Designing a minibinder against a phage gp6-like head-tail connector protein

This site on the phage gp6-like head-tail connector protein mixes exposed hydrophobic side chains with acidic ones. A binder has to cover the nonpolar surface without stripping the neighbouring carboxylates of water and leaving them unpaired. All structures here are generated by a model, and all effects on binding are predicted from those structures, not measured.

The target sequence is: MELQDYLPTNQDEEMDVLSDPIAKRARDYFEEVHPVEYLAASFDNTLDQIIIYAVANYNFTCSKHITNGGDTSVADEIAMDSLIKTIEEKIVGLVKY

The starting minibinder, 94 residues long, is: SNLTEAEREQQRENIREIIAIFKEIDRSKDRSPAFFDEQRARIEELRGLAVSDDGRLAVDLLLRFADLMEAGDEAGAQNAKRQIAQTLLRMQQQ

Predicted complex (target, then binder):
């Protein structure tokens, strides 16, 4: 089980990921906390890919936590922390110059 | 940085207001001249509050964005959006 297993492989799967409630939570966090970078990603047509990668990290982290015998009642919190970290890492690439 | 802490705070406020005006122009269904006149007036008030060259450029780009949206120039509006975002990114680093 690898992060790559949670990435969509075609446009229909991408649209499914982008329609998922987790994707909405990712967009809401990104726009609220990093509004300038959100605009930049939107206009460079990179926003959707950032959200897809963030959702993939959410699902991977959630699955890994549960597979390792972790407490399911905190799985969402841990997975959301991973999603947020992913967005913040992608933002660094936007501000390089 | 050449900005004082007070100027940096003013610049952060300006960034927030620029984004707010941008969102209203981009998302509103109202395309009347009166709507755009109102938005341009808001943008002109920001010109007086600018504390940097990039702050003034962002205001000028937002005015251009309003004009292009009113004219229905989609390609021009898209280019202005990108330039606004790039300018705001620089302003944040000051």
């Amino acid at each position: 089980m690898e992060l790559q297993d949670y990435l969509p492989t075609n446009q229909d799967e991408e649209m499914d990921v982008l329609s998922d409630p987790i994707a909405k939570r990712a967009r809401d966090y990104f726009e609220e906390v990093h509004p300038v970078e959100y605009l930049a990603a939107s206009f460079d047509n990179t926003l959707d890919q950032i959200i897809i990668y963030a959702v993939a990290n959410y699902n991977f982290t959630c699955s890994k936590h549960i597979t390792n015998g972790g407490d399911t009642s905190v799985a969402d919190e841990i997975a959301m922390d991973s999603l947020i970290k992913t967005i913040e890492e992608k933002i660094v690439g936007l501000v390089k110059y | 940085s050449n900005l004082t802490e007070a100027e940096r705070e003013q610049q952060r406020e300006n960034i927030r207001e620029i984004i707010a005006i941008f969102k209203e122009i981009d998302r509103s269904k109202d395309r009347s001249p009166a709507f755009f006149d109102e938005q341009r007036a808001r943008i002109e008030e920001l010109r007086g509050l600018a504390v940097s060259d990039d702050g003034r450029l962002a205001v000028d780009l937002l005015l251009r964005f309003a004009d292009l949206m009113e004219a229905g120039d989609e390609a021009g509006a898209q280019n202005a959006k990108r330039q606004i975002a790039q300018t705001l990114l620089r302003m944040q680093q000051q």

The binder uses helices 1 and 4. Its Ile19, Phe22, Ala85, Leu88 and Leu89 cover a strip formed by target Pro35, Val36, Leu39, Ala40 and Phe43, while its Lys23 and Arg27 pair with target Glu31. Each candidate makes substitutions in the running best, initially this starting design, so a substituted residue always belongs to the binder.

The first candidate is L88F + Q92A. Leu88 and Gln92 both rest on target Val36, and Gln92 also hydrogen bonds to target Glu37. The pair is predicted to destabilize the complex greatly, and no reliable bound arrangement emerges. Alanine cannot keep the hydrogen bond, and phenylalanine may crowd the valine, but the two effects cannot be separated.

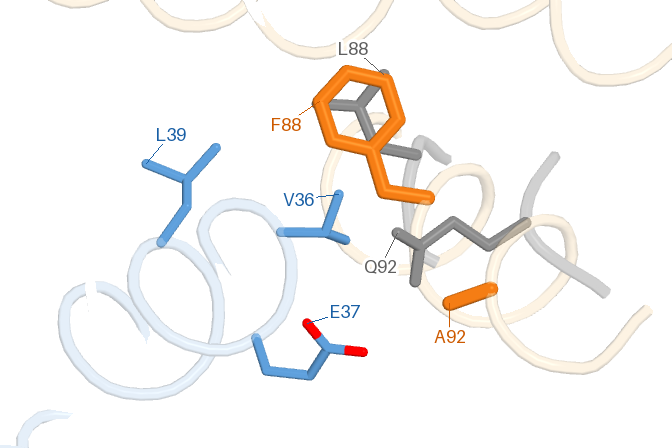
L88F + Q92A near target Val36, Glu37 and Leu39, with old side chains gray, new ones orange and target residues blue. The close-ups each come from a single predicted structure, whose polar contacts are dashed; the description keeps to bonds found in a majority of the models.

K23R + L89A alters the lysine paired with target Glu31 and the leucine lying against target Val36 and Glu37. This candidate is expected to reduce affinity. Arg23 keeps the salt bridge, but Ala89 touches target Val95 instead of its former partners, and binder Ala85 leaves target Leu39 and Ala40. New contacts with target Tyr97 apparently cannot repay the lost hydrophobic cover.

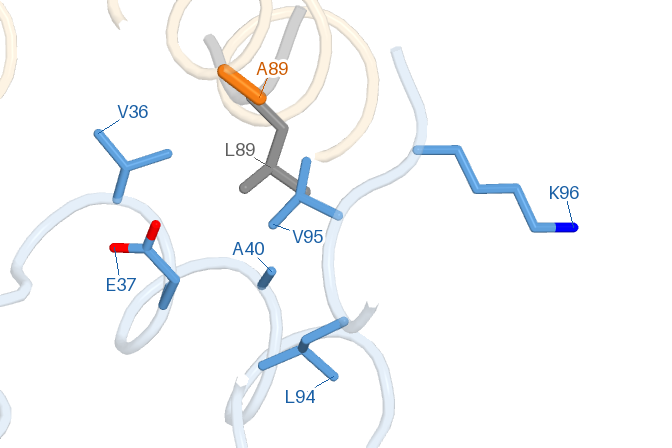
L89A with target Val36, Glu37, Ala40 and Val95.

In K23E + L88V + Q92W, the original lysine pairs with target Glu31, the leucine meets target Val36, and the glutamine touches target Val36 and Glu37. By the model, the result is far less likely to bind, and its placement is uncertain. Putting one carboxylate opposite another is a plausible cause, as is reshaping both side chains over the valine.

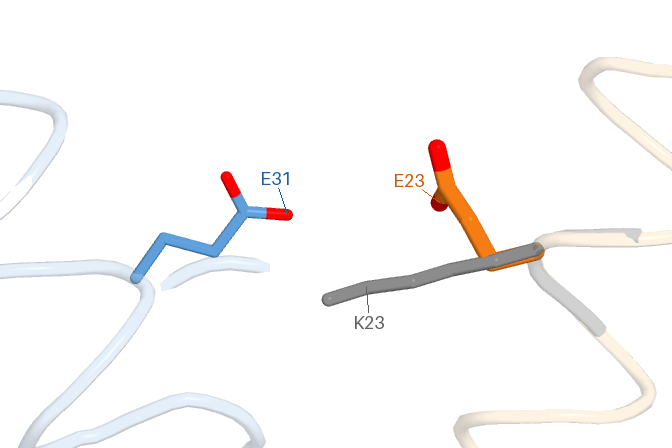
K23E overlaid on the earlier design's pose, beside target Glu31.

K81M + L89K changes Lys81, which lies against target Phe43, and Leu89, over target Val36 and Glu37. The exchange is predicted to be damaging. Met81 spreads across target Leu39, Ala40 and Phe43, and Lys89 forms a salt bridge with target Glu37. However, the binder shifts, its positions 19 and 89 leave target Val36, and its Arg27 loses target Glu31. The new contacts seem to cost more than they bring.

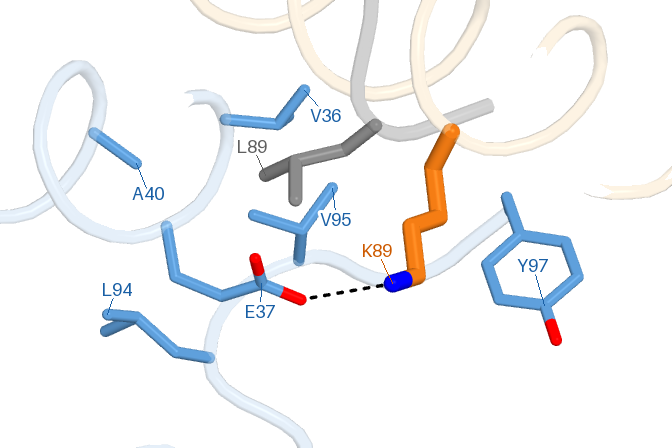
L89K with target Val36, Glu37, Val95 and Tyr97.

R27Y + L88I replaces an arginine paired with target Glu31 and the leucine on target Val36. A large loss of affinity is expected, and the model cannot place the binder with confidence. Tyrosine lacks the positive charge, while isoleucine branches closer to the backbone than leucine and may fit the helix and its partner less well.

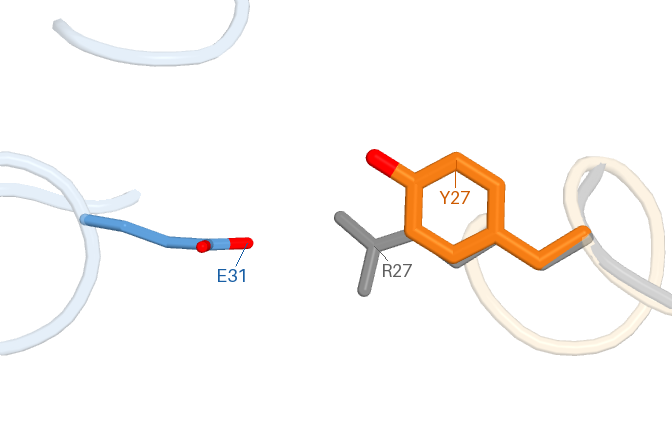
R27Y overlaid on the earlier design's pose, beside target Glu31.

I19V + L89M involves Ile19, which contacts target Pro35, Val36 and Leu39, and Leu89, on target Val36 and Glu37. The substitutions are predicted to be tolerated, with no clear gain, so the starting design remains the running best. Val19 only grazes the target, whereas Met89 keeps the leucine's partners and adds target Ala40, Leu94 and Val95. A loss at one position may offset a gain at the other.

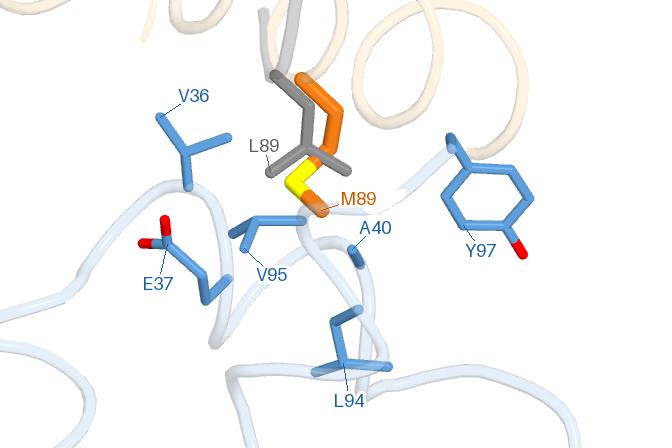
L89M with target Val36, Glu37, Ala40, Leu94 and Val95.

I19L + K81R changes the same isoleucine, together with the lysine against target Phe43. This combination is predicted to stabilize the complex and becomes the running best. Leu19 touches target Pro35 and Val36 but not Leu39, and Arg81 stays on the phenylalanine. The contacts do not explain the gain, though leucine's stronger preference for helices may contribute.

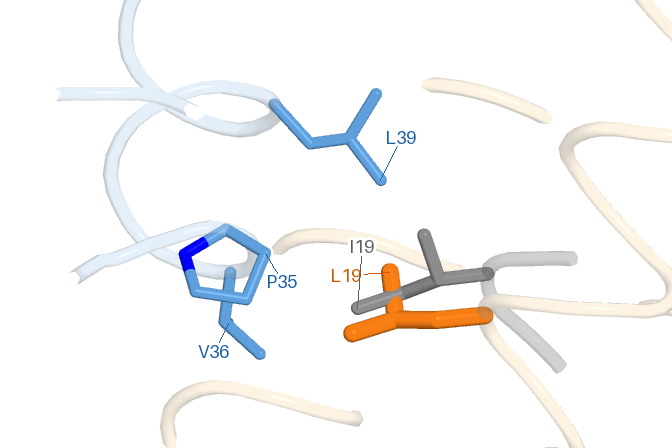
I19L with target Pro35, Val36 and Leu39.

L89Q + Q93A acts on Leu89, now covering target Val36 and Ala40, and on Gln93, which just brushes target Val95. It is predicted to be severely damaging, leaving no dependable bound structure. Since Gln93 makes so little contact, the likelier cause is the polar amide introduced over a nonpolar patch at position 89.

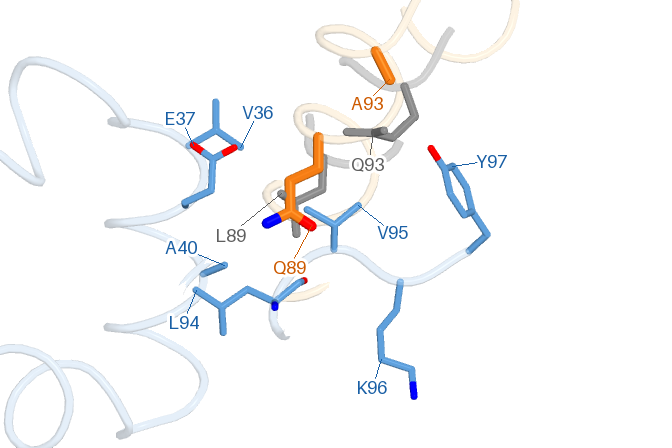
L89Q + Q93A with target Val36, Glu37, Ala40 and Val95.

Q92K + Q93Y changes two glutamines at the end of helix 4. Gln92 touches target Val36 and hydrogen bonds to target Glu37, while Gln93 scarcely reaches target Val95. The pair is expected to enhance affinity and is carried forward. Lys92 forms a salt bridge with target Glu37, and Tyr93 hydrogen bonds to the same glutamate while lying against target Val95. The acid now has two partners and the valine more cover, which probably accounts for the gain.

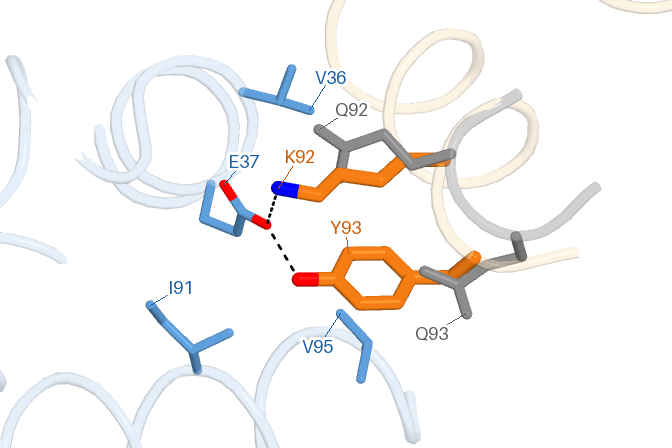
Q92K + Q93Y with target Val36, Glu37, Ile91 and Val95.

In R82Y + A85L, the original arginine leans on target Phe43 and pairs with target Asp44, and the alanine sits against target Leu39 and Ala40. The model makes this candidate much less likely to bind. Tyr82 keeps only the phenylalanine contact, and Leu85 meets target Leu39 and Phe43. Binder Leu89 also loses target Ala40, and binder Arg27 its salt bridge, suggesting that extra bulk pushes the surfaces out of register.

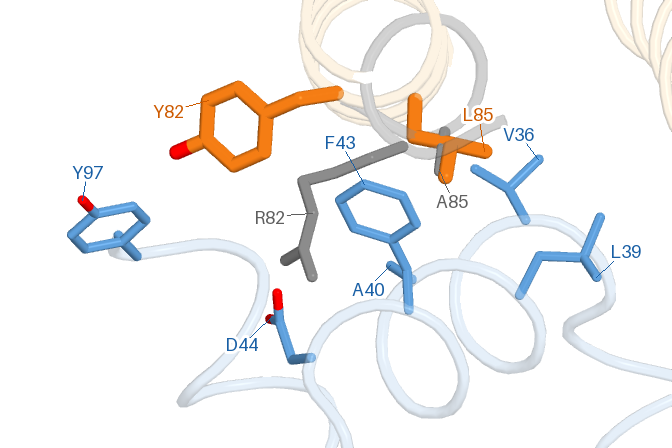
R82Y + A85L with target Leu39, Ala40, Phe43 and Asp44.

L19R + R27A replaces the leucine on target Pro35 and the arginine paired with target Glu31. Strong destabilization of the complex is predicted. Ala27 makes no lasting contact, yet Arg19 still touches the proline, and both it and binder Lys23 pair with the glutamate. The contacts alone do not explain the loss; perhaps a charged group is costly so near the hydrophobic strip.

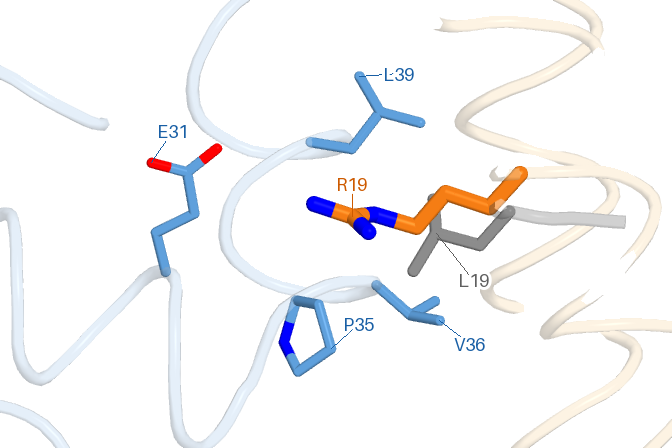
L19R with target Glu31, Pro35, Val36 and Leu39.

L19V + L88I exchanges the leucines on target Pro35 and Val36 for beta-branched residues. Affinity is expected to fall sharply. Val19 hardly reaches the target, and although Ile88 still meets target Val36, binder Arg82 loses target Asp44 and binder Ala85 loses target Ala40. Both replacements are nonpolar, so length and shape appear to matter as well as hydrophobicity.

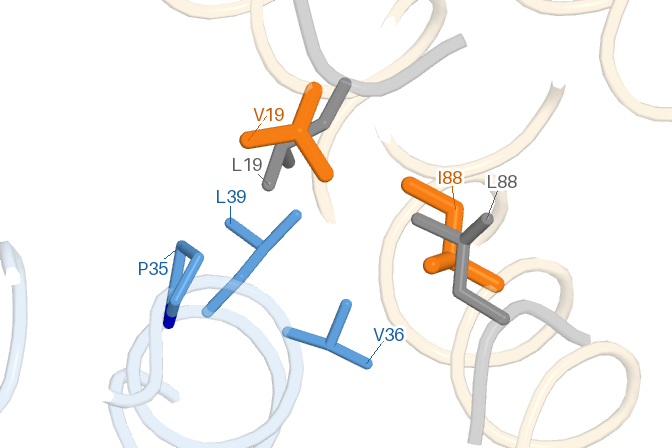
L19V + L88I with target Pro35, Val36 and Leu39.

L19Y + Q78E + R81H alters Leu19, on target Pro35, and two neighbours of target Phe43: Gln78 skims it and Arg81 rests on it. The trio is predicted to destabilize the complex. Tyr19 adds a hydrogen bond to target Glu31, both Tyr19 and His81 gain target Leu39, and Glu78 remains peripheral. These contacts give no reason for the loss, but a more negative binder may suit this acidic target less well.

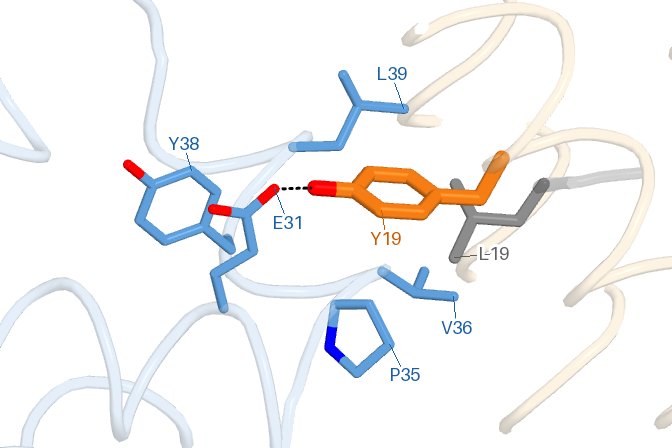
L19Y with target Glu31, Pro35, Tyr38 and Leu39.

L19A + A85S + Y93W changes the leucine on target Pro35, the alanine against target Leu39 and Ala40, and the tyrosine spanning target Glu37 and Val95. Binding becomes far less likely, by the model, and no convincing pose is found. Each substitution could contribute, since alanine offers less nonpolar surface, serine brings a hydroxyl to a hydrophobic spot, and tryptophan lacks tyrosine's hydroxyl.

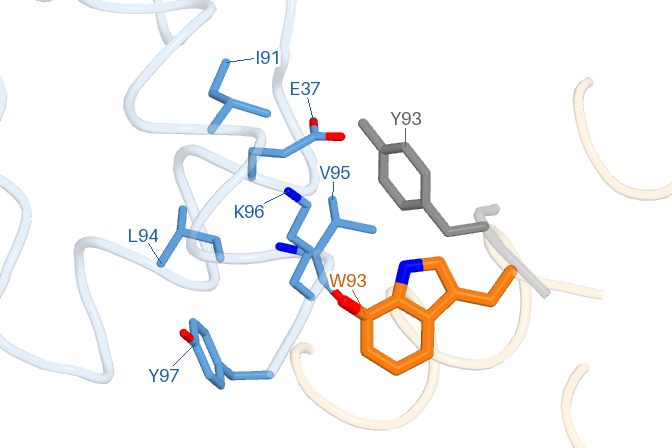
Y93W with target Glu37, Ile91 and Val95.

L19S + K92A replaces that same leucine and the lysine paired with target Glu37. The predicted damage is large, and the binder's position is unresolved. Serine probably covers target Pro35 poorly and alanine cannot form a salt bridge, so both helices may lose a hold at once.

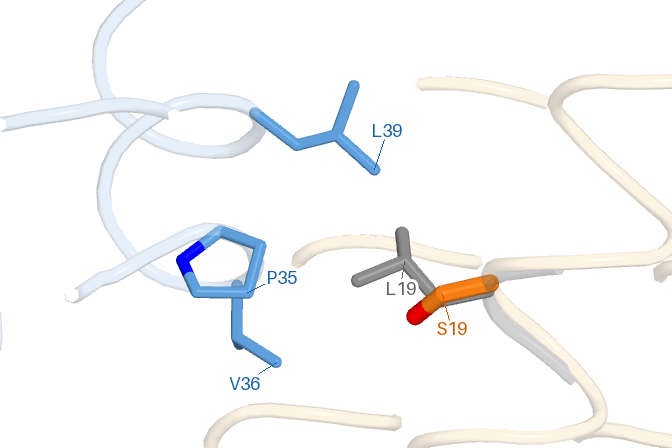
L19S overlaid on the earlier design's pose, with target Pro35, Val36 and Leu39.

In K23Y + R82H + A85Y, the original lysine lightly touches target Glu31 and Pro35, the arginine engages target Phe43 and Asp44, and the alanine meets target Leu39 and Ala40. These substitutions are expected to reduce affinity greatly and yield no trustworthy pose. Tyrosine may be too large for position 85, as leucine may be, and a mostly neutral histidine is a poor partner for aspartate.

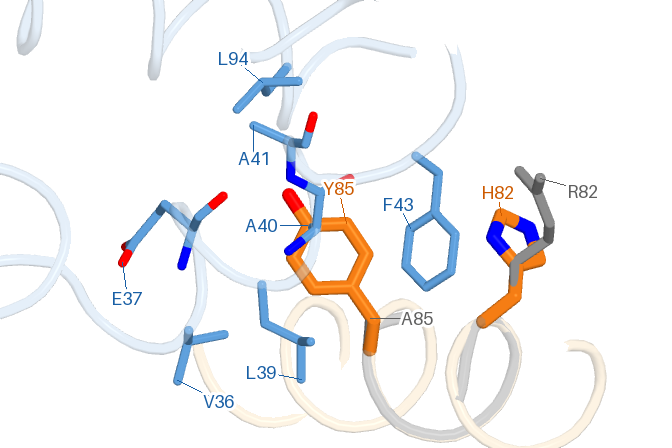
R82H + A85Y overlaid on the earlier design's pose, with target Leu39, Ala40 and Phe43.

D26E + S28G + R81K changes Asp26 in helix 1 and Ser28 in the following loop, neither in steady contact with the target, along with Arg81 on target Phe43. The set is predicted to be advantageous and becomes the running best. Glu26 and Gly28 make no steady contact either, but the restored Lys81 touches target Leu39 as well as Phe43, and binder Lys23 regains its salt bridge with target Glu31. A more flexible loop might help helix 1 settle, though no single substitution can be credited.

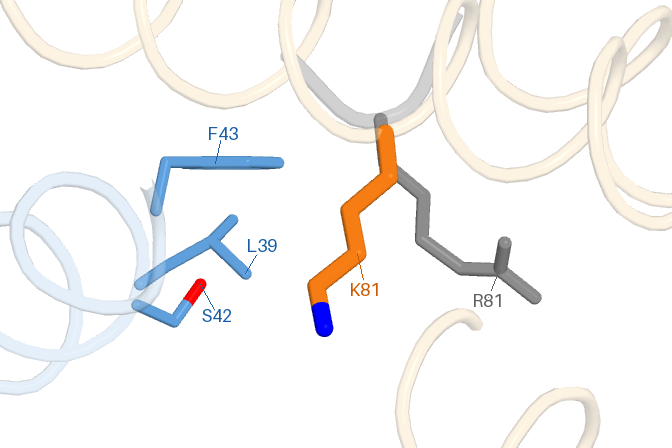
R81K with target Leu39, Ser42 and Phe43.

L19I + Y93Q puts the starting residues back in place of the leucine on target Pro35 and the tyrosine on target Glu37 and Val95. The model finds this candidate less likely to bind. Ile19 touches target Pro35 and Val36, and binder Lys81 gains a hydrogen bond to target Ser42, but Gln93 loses the glutamate and only grazes target Val95. This fits a useful role for the tyrosine, although position 19 may share responsibility.

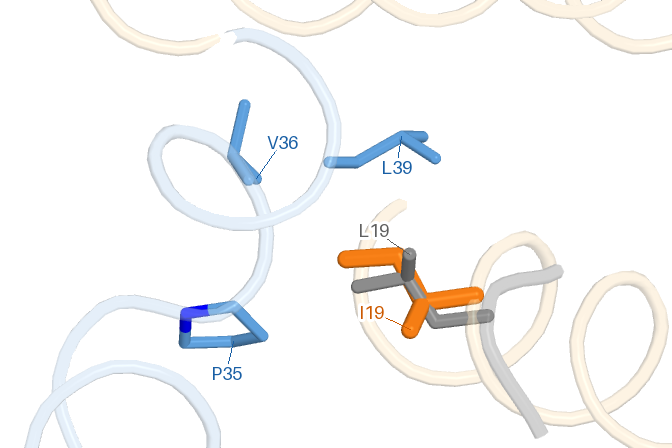
L19I with target Pro35, Val36 and Leu39.

The best design overall carries I19L + D26E + S28G + Q92K + Q93Y. Its interface is modelled with confidence, and it is predicted to be far more likely to bind than the starting design.

Its sequence is: SNLTEAEREQQRENIREILAIFKEIERGKDRSPAFFDEQRARIEELRGLAVSDDGRLAVDLLLRFADLMEAGDEAGAQNAKRQIAQTLLRMKYQ

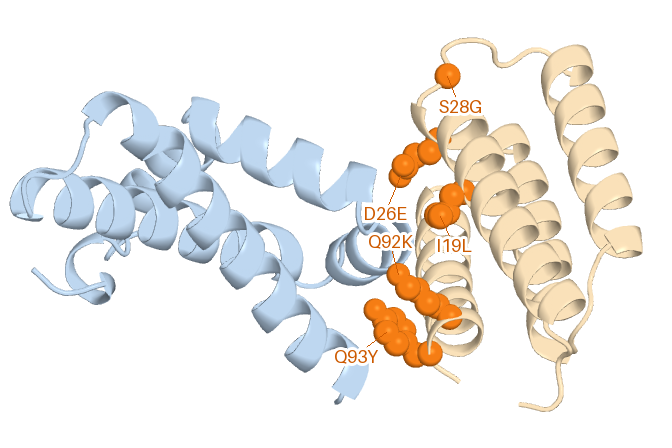
The whole final complex, with the target pale blue, the binder pale orange and side chains that differ from the start as orange spheres.

For this target, the predictions favor a closely fitted nonpolar centre: binder Leu19 on target Pro35, binder Phe22 on target Leu39, binder Leu88 and Leu89 over target Val36, and a small alanine at binder position 85 against target Leu39 and Ala40. Methionine appears acceptable at binder position 89. The long side chains of binder Lys81 and Arg82 cover target Phe43.

Around that centre, the predictions favor a positive partner for each acid: binder Lys23 and Arg27 for target Glu31, binder Arg82 for target Asp44, and binder Lys92, supported by the hydrogen bond of binder Tyr93, for target Glu37.

Because every candidate combines substitutions, the cautions are inferences. In the binder, the predictions argue against bulk at 85, replacing leucine at 88, small or polar residues at 19 and 89, and removing the positive charges that face the target's acids, even when the change adds contacts elsewhere.